Designing a minibinder against a Miscanthus disease resistance protein

The target is the disease resistance N-terminal domain-containing protein from Miscanthus lutarioriparius.

Target sequence: MAEAVLLALTKIGSVLADETAKKMLSKLSEKVNNLKDLNDKIELIRMQLTAMNNVIRKIGTVYLTDEVVKGWIGEVRKVAYHVEDVMDKYSYHTLQMEEEWFLKKYFVKASHYVLVFSQIAEVVIKIEKEIKKVIEIKDLWFQPS

Starting binder sequence: QEFPLSEEELFDATVVLQEFPLERSSPEEFEEAIDESEEIVEREDTIENRITLRGLLKVRRRIRARQQ

Every structure and outcome here comes from prediction, and no binding has been measured.

Trial 1. In the binder's first helix, Leu10 to Trp and Gln18 to Lys come out far behind in the prediction. In the parent, here the starting design, Leu10 rests against target Ser111, Val114 and Leu115, while Gln18 hydrogen bonds to the backbone of target Phe107. The variant cannot be placed reliably, so crowding by tryptophan and loss of that bond are only possible explanations.

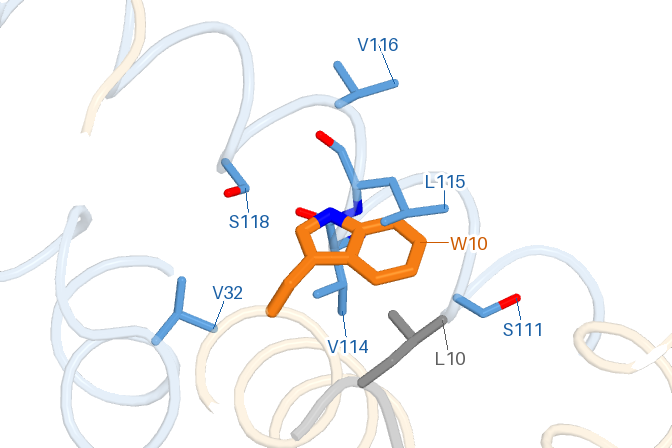
Leu10 to Trp overlaid on the parent's pose, with the old side chain gray, the new one orange, and target residues including Ser111, Val114 and Leu115 blue. The close-ups each come from a single predicted structure, whose polar contacts are dashed; the discussion ignores those that don't recur across predictions.

Trial 2. With Leu5 to Met in the binder's opening loop and Thr14 to Val in its first helix, the modelled interface improves. Methionine keeps leucine's contact with target Val32 and also reaches Val114 and Leu115. Valine sits against target Ala110 and Ser111 as threonine does, with a methyl in place of the hydroxyl. Either could improve nonpolar packing, and both are carried into the new parent.

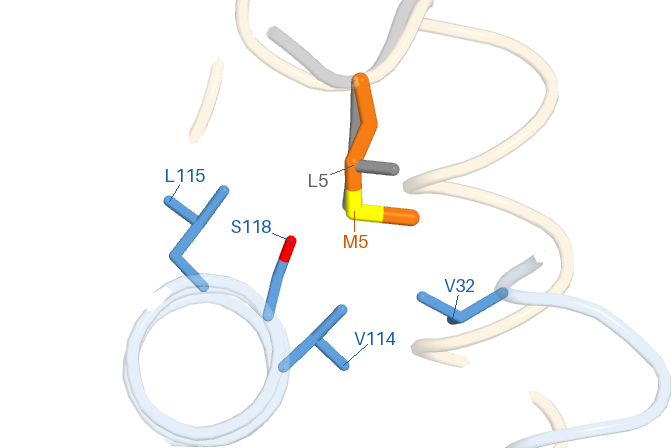
Leu5 to Met beside target Val32, Val114 and Leu115.

Trial 3. Pro21 to Arg in the binder's first helix and Phe30 to Tyr in its second are expected to reduce affinity sharply. Arginine retains proline's contacts with target Tyr106 and Phe107 but loses Trp101, while tyrosine still meets target Phe107. Both bring polar groups to an aromatic patch, which may be costly, though their effects cannot be separated.

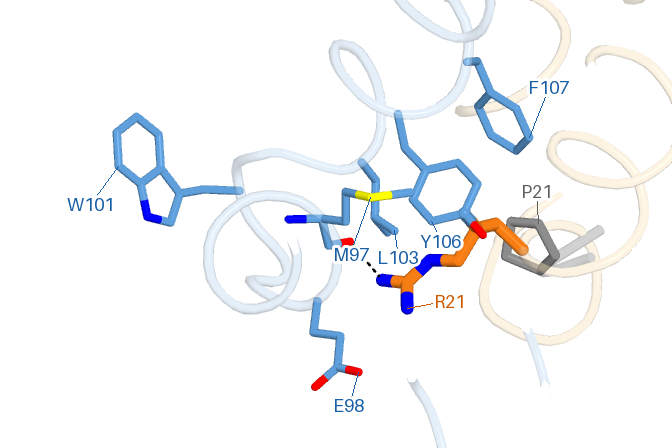
Pro21 to Arg near target Trp101, Tyr106 and Phe107.

Trial 4. Ala13 to Gly in the binder's first helix, paired with Phe30 to Leu, falls behind in the prediction. Alanine's methyl lies against target Val114, whereas glycine only grazes that area. Leucine fails to hold phenylalanine's contact with target Phe107, and binder Leu22 loses that ring too. Thinner packing at either site could account for the result.

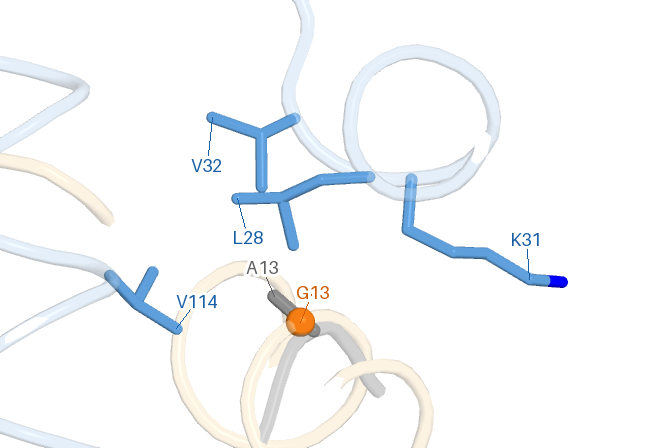
Ala13 to Gly facing target Leu28, Lys31, Val32 and Val114.

Trial 5. Binder Leu10 to Tyr leaves the prediction about level. Tyrosine keeps the contacts with target Val114 and Leu115, adding packing and a hydrogen bond to the backbone at Ser111. Binder Glu48, however, loses its backbone hydrogen bond to the same serine, so gains may cancel losses. An aromatic ring seems to fit here, but the parent keeps leucine.

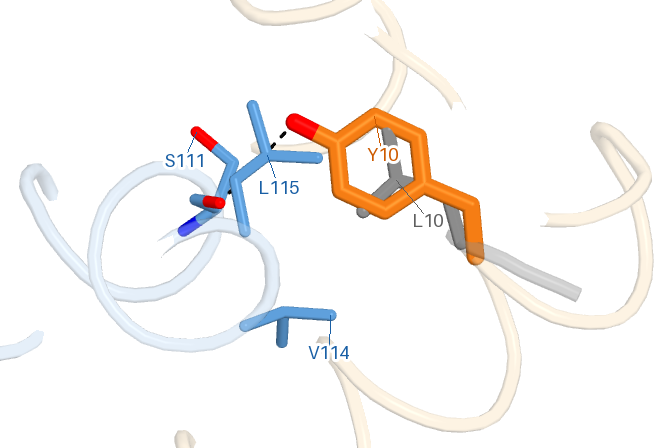
Leu10 to Tyr with target Ser111, Val114 and Leu115.

Trial 6. The single binder substitution Pro21 to Ala is expected to enhance affinity. Proline touches target Trp101, Tyr106 and Phe107, and alanine only Phe107. Nearby, binder Phe20 gains target Met97 and binder Glu23 forms a salt bridge with target Lys27, although binder Leu17 loses some contacts. Alanine restores the backbone NH that proline lacks, which may let the helix settle more favorably. This variant becomes the parent.

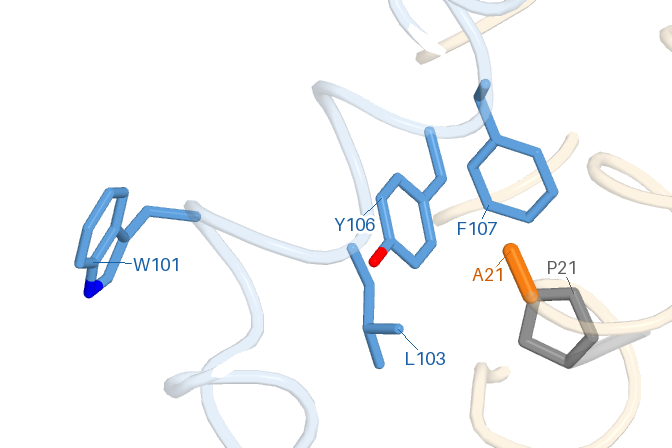
Pro21 to Ala beside target Trp101, Tyr106 and Phe107.

Trial 7. At the same binder position, Ala21 to Arg makes the modelled interface deteriorate greatly. Arginine keeps target Phe107, adds Tyr106 and Trp101, and hydrogen bonds to the Trp101 backbone. Yet binder Phe20 loses target Met97, and the salt bridge to target Lys27 disappears. The long, charged side chain probably disturbs its neighbors more than its own contacts repay, consistent with trial 3.

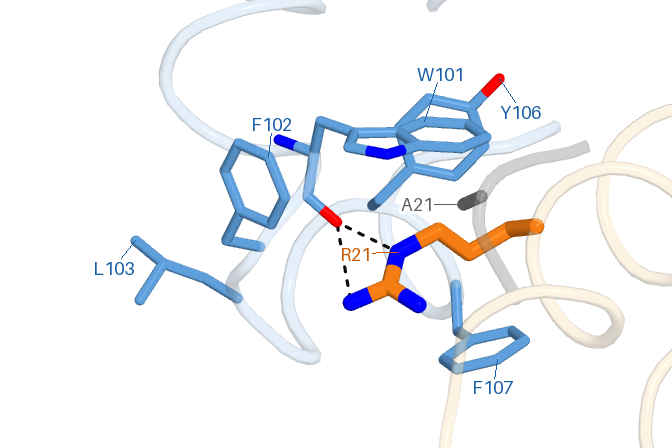
Ala21 to Arg among target Trp101, Tyr106 and Phe107.

Trial 8. Val16 to Lys in the binder's first helix and Glu36 to Lys in its second put the design far behind in the prediction. Lys16 forms a salt bridge with target Glu30 but gives up valine's packing on target Lys27 and Leu28. The charge reversal at binder position 36 removes a salt bridge with target Lys104. Extra positive charge plausibly suits this lysine-rich surface poorly, though neither substitution is tested alone.

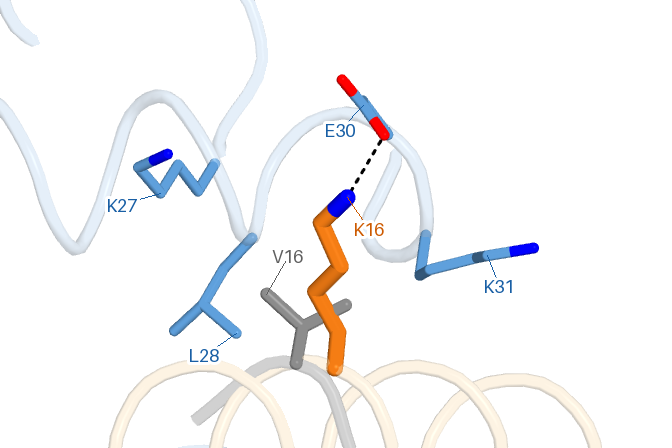
Val16 to Lys near target Lys27, Leu28, Glu30 and Lys31.

Trial 9. Ile40 to Phe, in the binder's second helix, has little effect on predicted affinity. The ring keeps isoleucine's contact with target Val108 and extends to Lys109. There appears to be room for a larger hydrophobic group but no reward for it, and isoleucine stays.

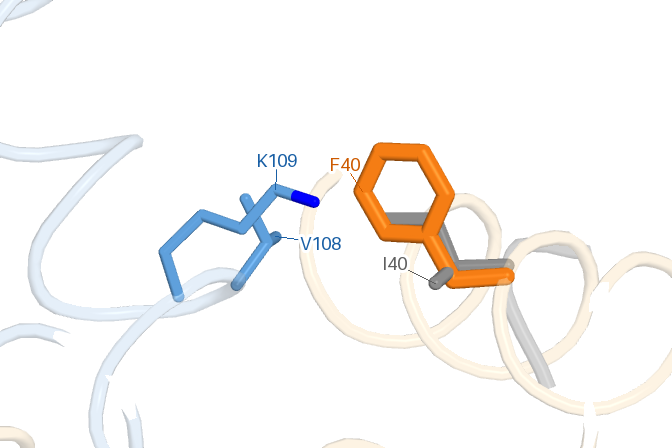
Ile40 to Phe against target Val108 and Lys109.

Trial 10. With binder Val14 to Tyr, the modelled interface deteriorates severely. Valine fits against target Ala110 and Ser111, while tyrosine meets Lys109 and Ala110 and the binder changes position. Binder Leu10 loses target Val114 and Leu115, and binder Gln18 loses its hydrogen bond to target Phe107. The ring is probably too large for a spot where the helices approach closely.

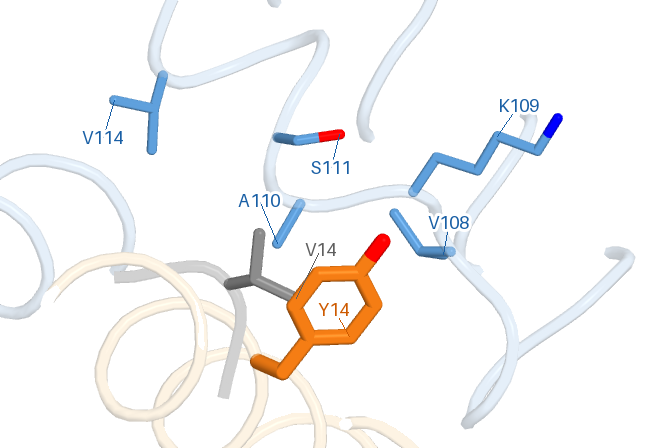
Val14 to Tyr with target Lys109, Ala110 and Ser111.

Trial 11. Pro4 to Ser in the binder's opening loop, together with Ala13 to Asp, is expected to reduce affinity greatly. Serine gives up proline's contact with target Leu115 and merely brushes Glu122. Aspartate reaches beyond alanine's partner, target Val114, to Leu28 and Val32. Burying a carboxylate among these nonpolar residues is a likely penalty, although the loop change may contribute.

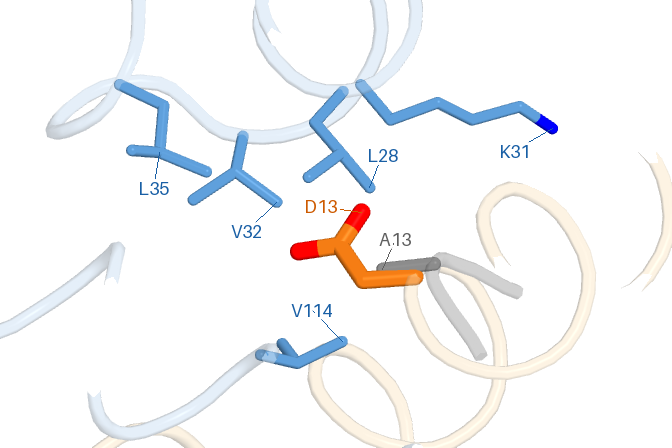
Ala13 to Asp among target Leu28, Val32 and Val114.

Trial 12. In the binder's first helix, Leu17 to Gly and Phe20 to Leu come out behind in the prediction. Leu17 spans target Met24, Tyr106, Ala110 and Val114, and glycine leaves that space nearly empty. Binder position 20 trades target Met24 and Met97 for Lys27 and Trp101. Lost hydrophobic packing at either position, or a helix loosened by glycine, could be responsible.

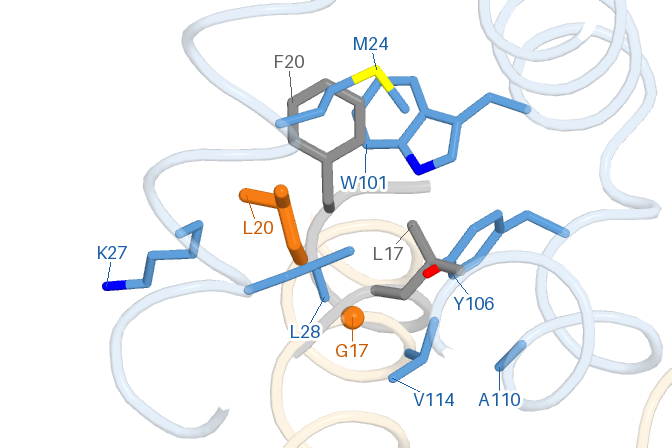
Leu17 to Gly and Phe20 to Leu near target Met24, Lys27, Trp101 and Tyr106.

Trial 13. Combining binder Val14 to Phe with Phe30 to Leu gives a far poorer prediction. The parent's residues touch target Ala110 and Ser111, and Phe107, respectively, but the variant has no dependable pose to compare. Crowding at position 14 would agree with trial 10, though Phe30 to Leu also features in the setback of trial 4.

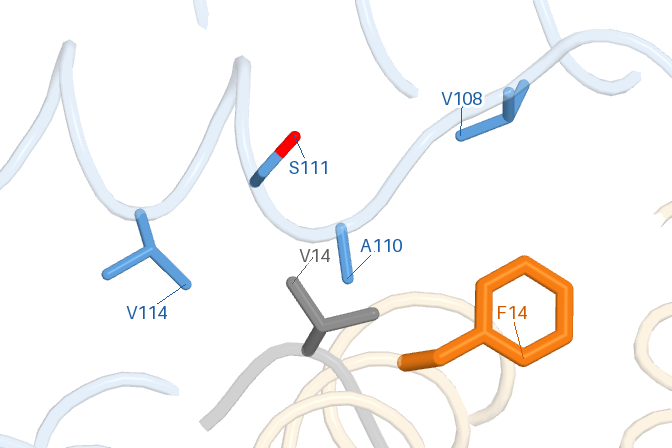
Val14 to Phe beside target Ala110, Ser111 and Val114.

Trial 14. Binder Ala13 to Gly, now with Glu29 to Asp in the second helix, roughly ties with the parent in the prediction. Glycine again loosens the contact with target Val114, and aspartate, like glutamate, stays near the negative charge of target Glu100. New contacts from binder Glu9 to target Val32 and Asn33 may compensate. This points toward Phe30 to Leu as the liability in trial 4, although the parents differ. Neither substitution is kept.

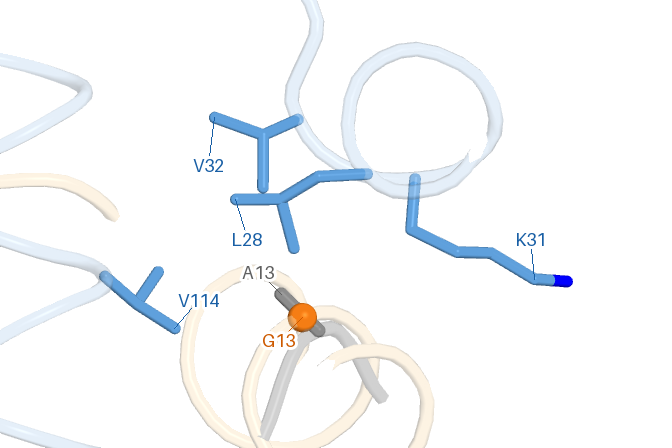
Ala13 to Gly with target Leu28, Lys31, Val32 and Val114.

Trial 15. After Phe30 to Lys in the binder's second helix and Leu56 to Tyr in its third, the modelled interface deteriorates sharply. Both original residues touch target Phe107. Tyrosine still does, but lysine finds no lasting partner, and binder Ser25 also loses the ring. Opening the enclosure around target Phe107 is a plausible cause, with each substitution's share unknown.

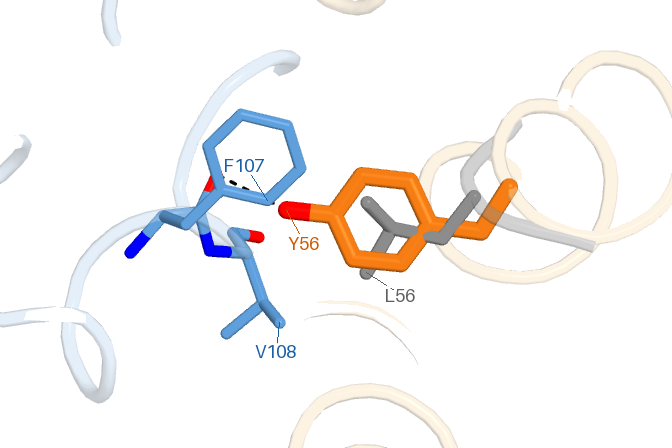
Leu56 to Tyr next to target Phe107 and Val108.

Trial 16. Binder Val16 to Ile leaves expected affinity essentially unchanged. Both branched, nonpolar side chains lie against target Lys27, Leu28 and Lys31, presumably using the lysines' hydrocarbon stems. The extra carbon finds no new partner, and the parent retains valine.

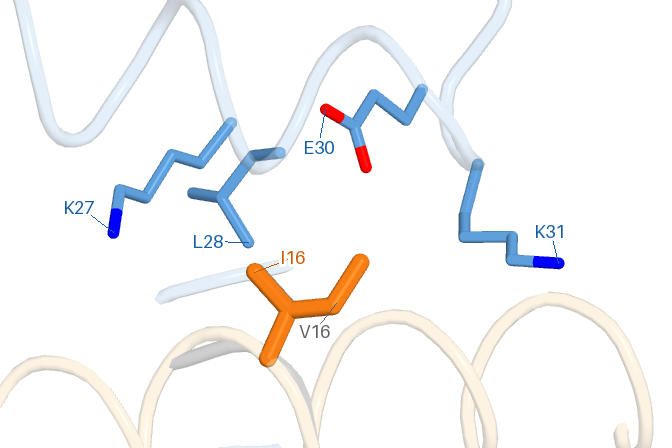
Val16 to Ile against target Lys27, Leu28 and Lys31.

Trial 17. Binder Leu17 to Ser is expected to reduce affinity. Serine touches and hydrogen bonds to target Tyr106 but gives up leucine's contacts with Met24, Ala110 and Val114. Binder Val16, Phe20 and Glu23 each lose a contact as well. One polar bond apparently cannot replace a side chain that fills the space between two target helices.

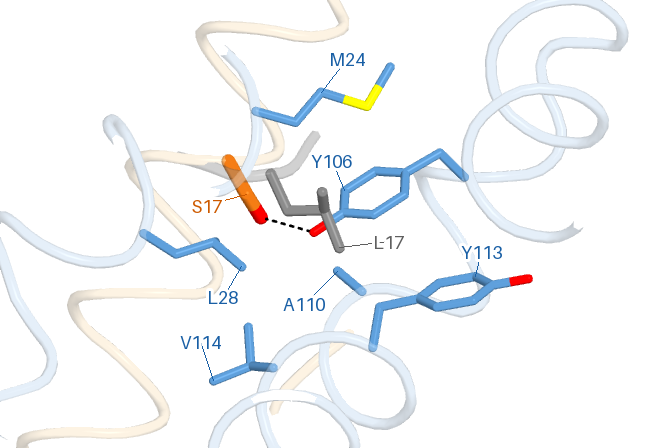
Leu17 to Ser among target Met24, Tyr106, Ala110 and Val114.

Trial 18. Two binder loop substitutions, Pro4 to Phe and Ser25 to Ala, finish about even with the parent in the prediction. Phenylalanine drops proline's contact with target Leu115, while alanine touches target Phe107 just as serine does. Binder Phe3 picks up target Asn34, Ser118 and Glu122, perhaps offsetting the loss. Neither substitution is carried forward.

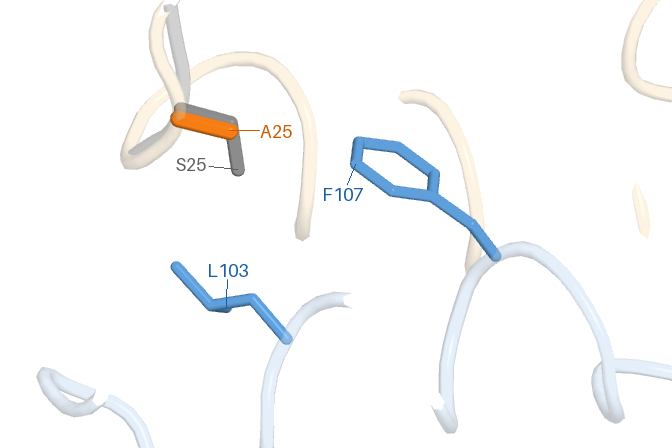
Ser25 to Ala near target Leu103 and Phe107.

The best design overall is the parent from trial 6, carrying Leu5 to Met, Thr14 to Val and Pro21 to Ala. It comes out far ahead of the start in the prediction, and its interface is modelled with confidence.

Final binder sequence: QEFPMSEEELFDAVVVLQEFALERSSPEEFEEAIDESEEIVEREDTIENRITLRGLLKVRRRIRARQQ

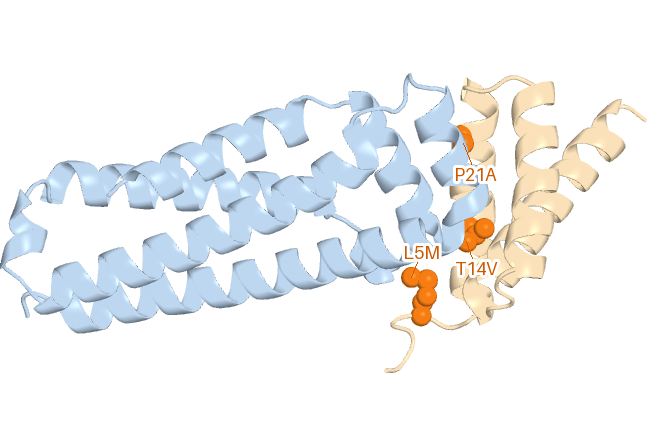
The final complex, with the target pale blue, the binder pale orange and the side chains that differ from the start as orange spheres.

The predictions favor a binder whose first helix lays a nonpolar face across target Met24, Leu28, Tyr106, Ala110, Val114 and Leu115. On the binder, position 17 needs a substantial hydrophobic side chain such as leucine, position 14 a compact one such as valine, and position 21 does best with small, helix-friendly alanine. Position 16 accepts valine or isoleucine, and position 10 leucine or tyrosine. Position 13 appears to suit a small, uncharged residue. Methionine at position 5 extends the nonpolar face, though its benefit is seen only together with Val14.

The other focus of the modelled interface is target Phe107, surrounded by binder Gln18, Ala21, Leu22, Ser25, Phe30, Ala33 and Leu56. Keeping Phe30 looks prudent, since every variant replacing it falls behind, although each also carries a second substitution. Around this core, acidic binder residues 23 and 36 pair with target Lys27 and Lys104.

The predictions disfavor an aromatic ring at binder position 14, arginine at 21 and a very small residue at 17. Paired substitutions also caution against aspartate at 13 and lysine at 16 or 36. Throughout, they favor preserving close nonpolar fit over adding a hydrogen bond or salt bridge at its expense.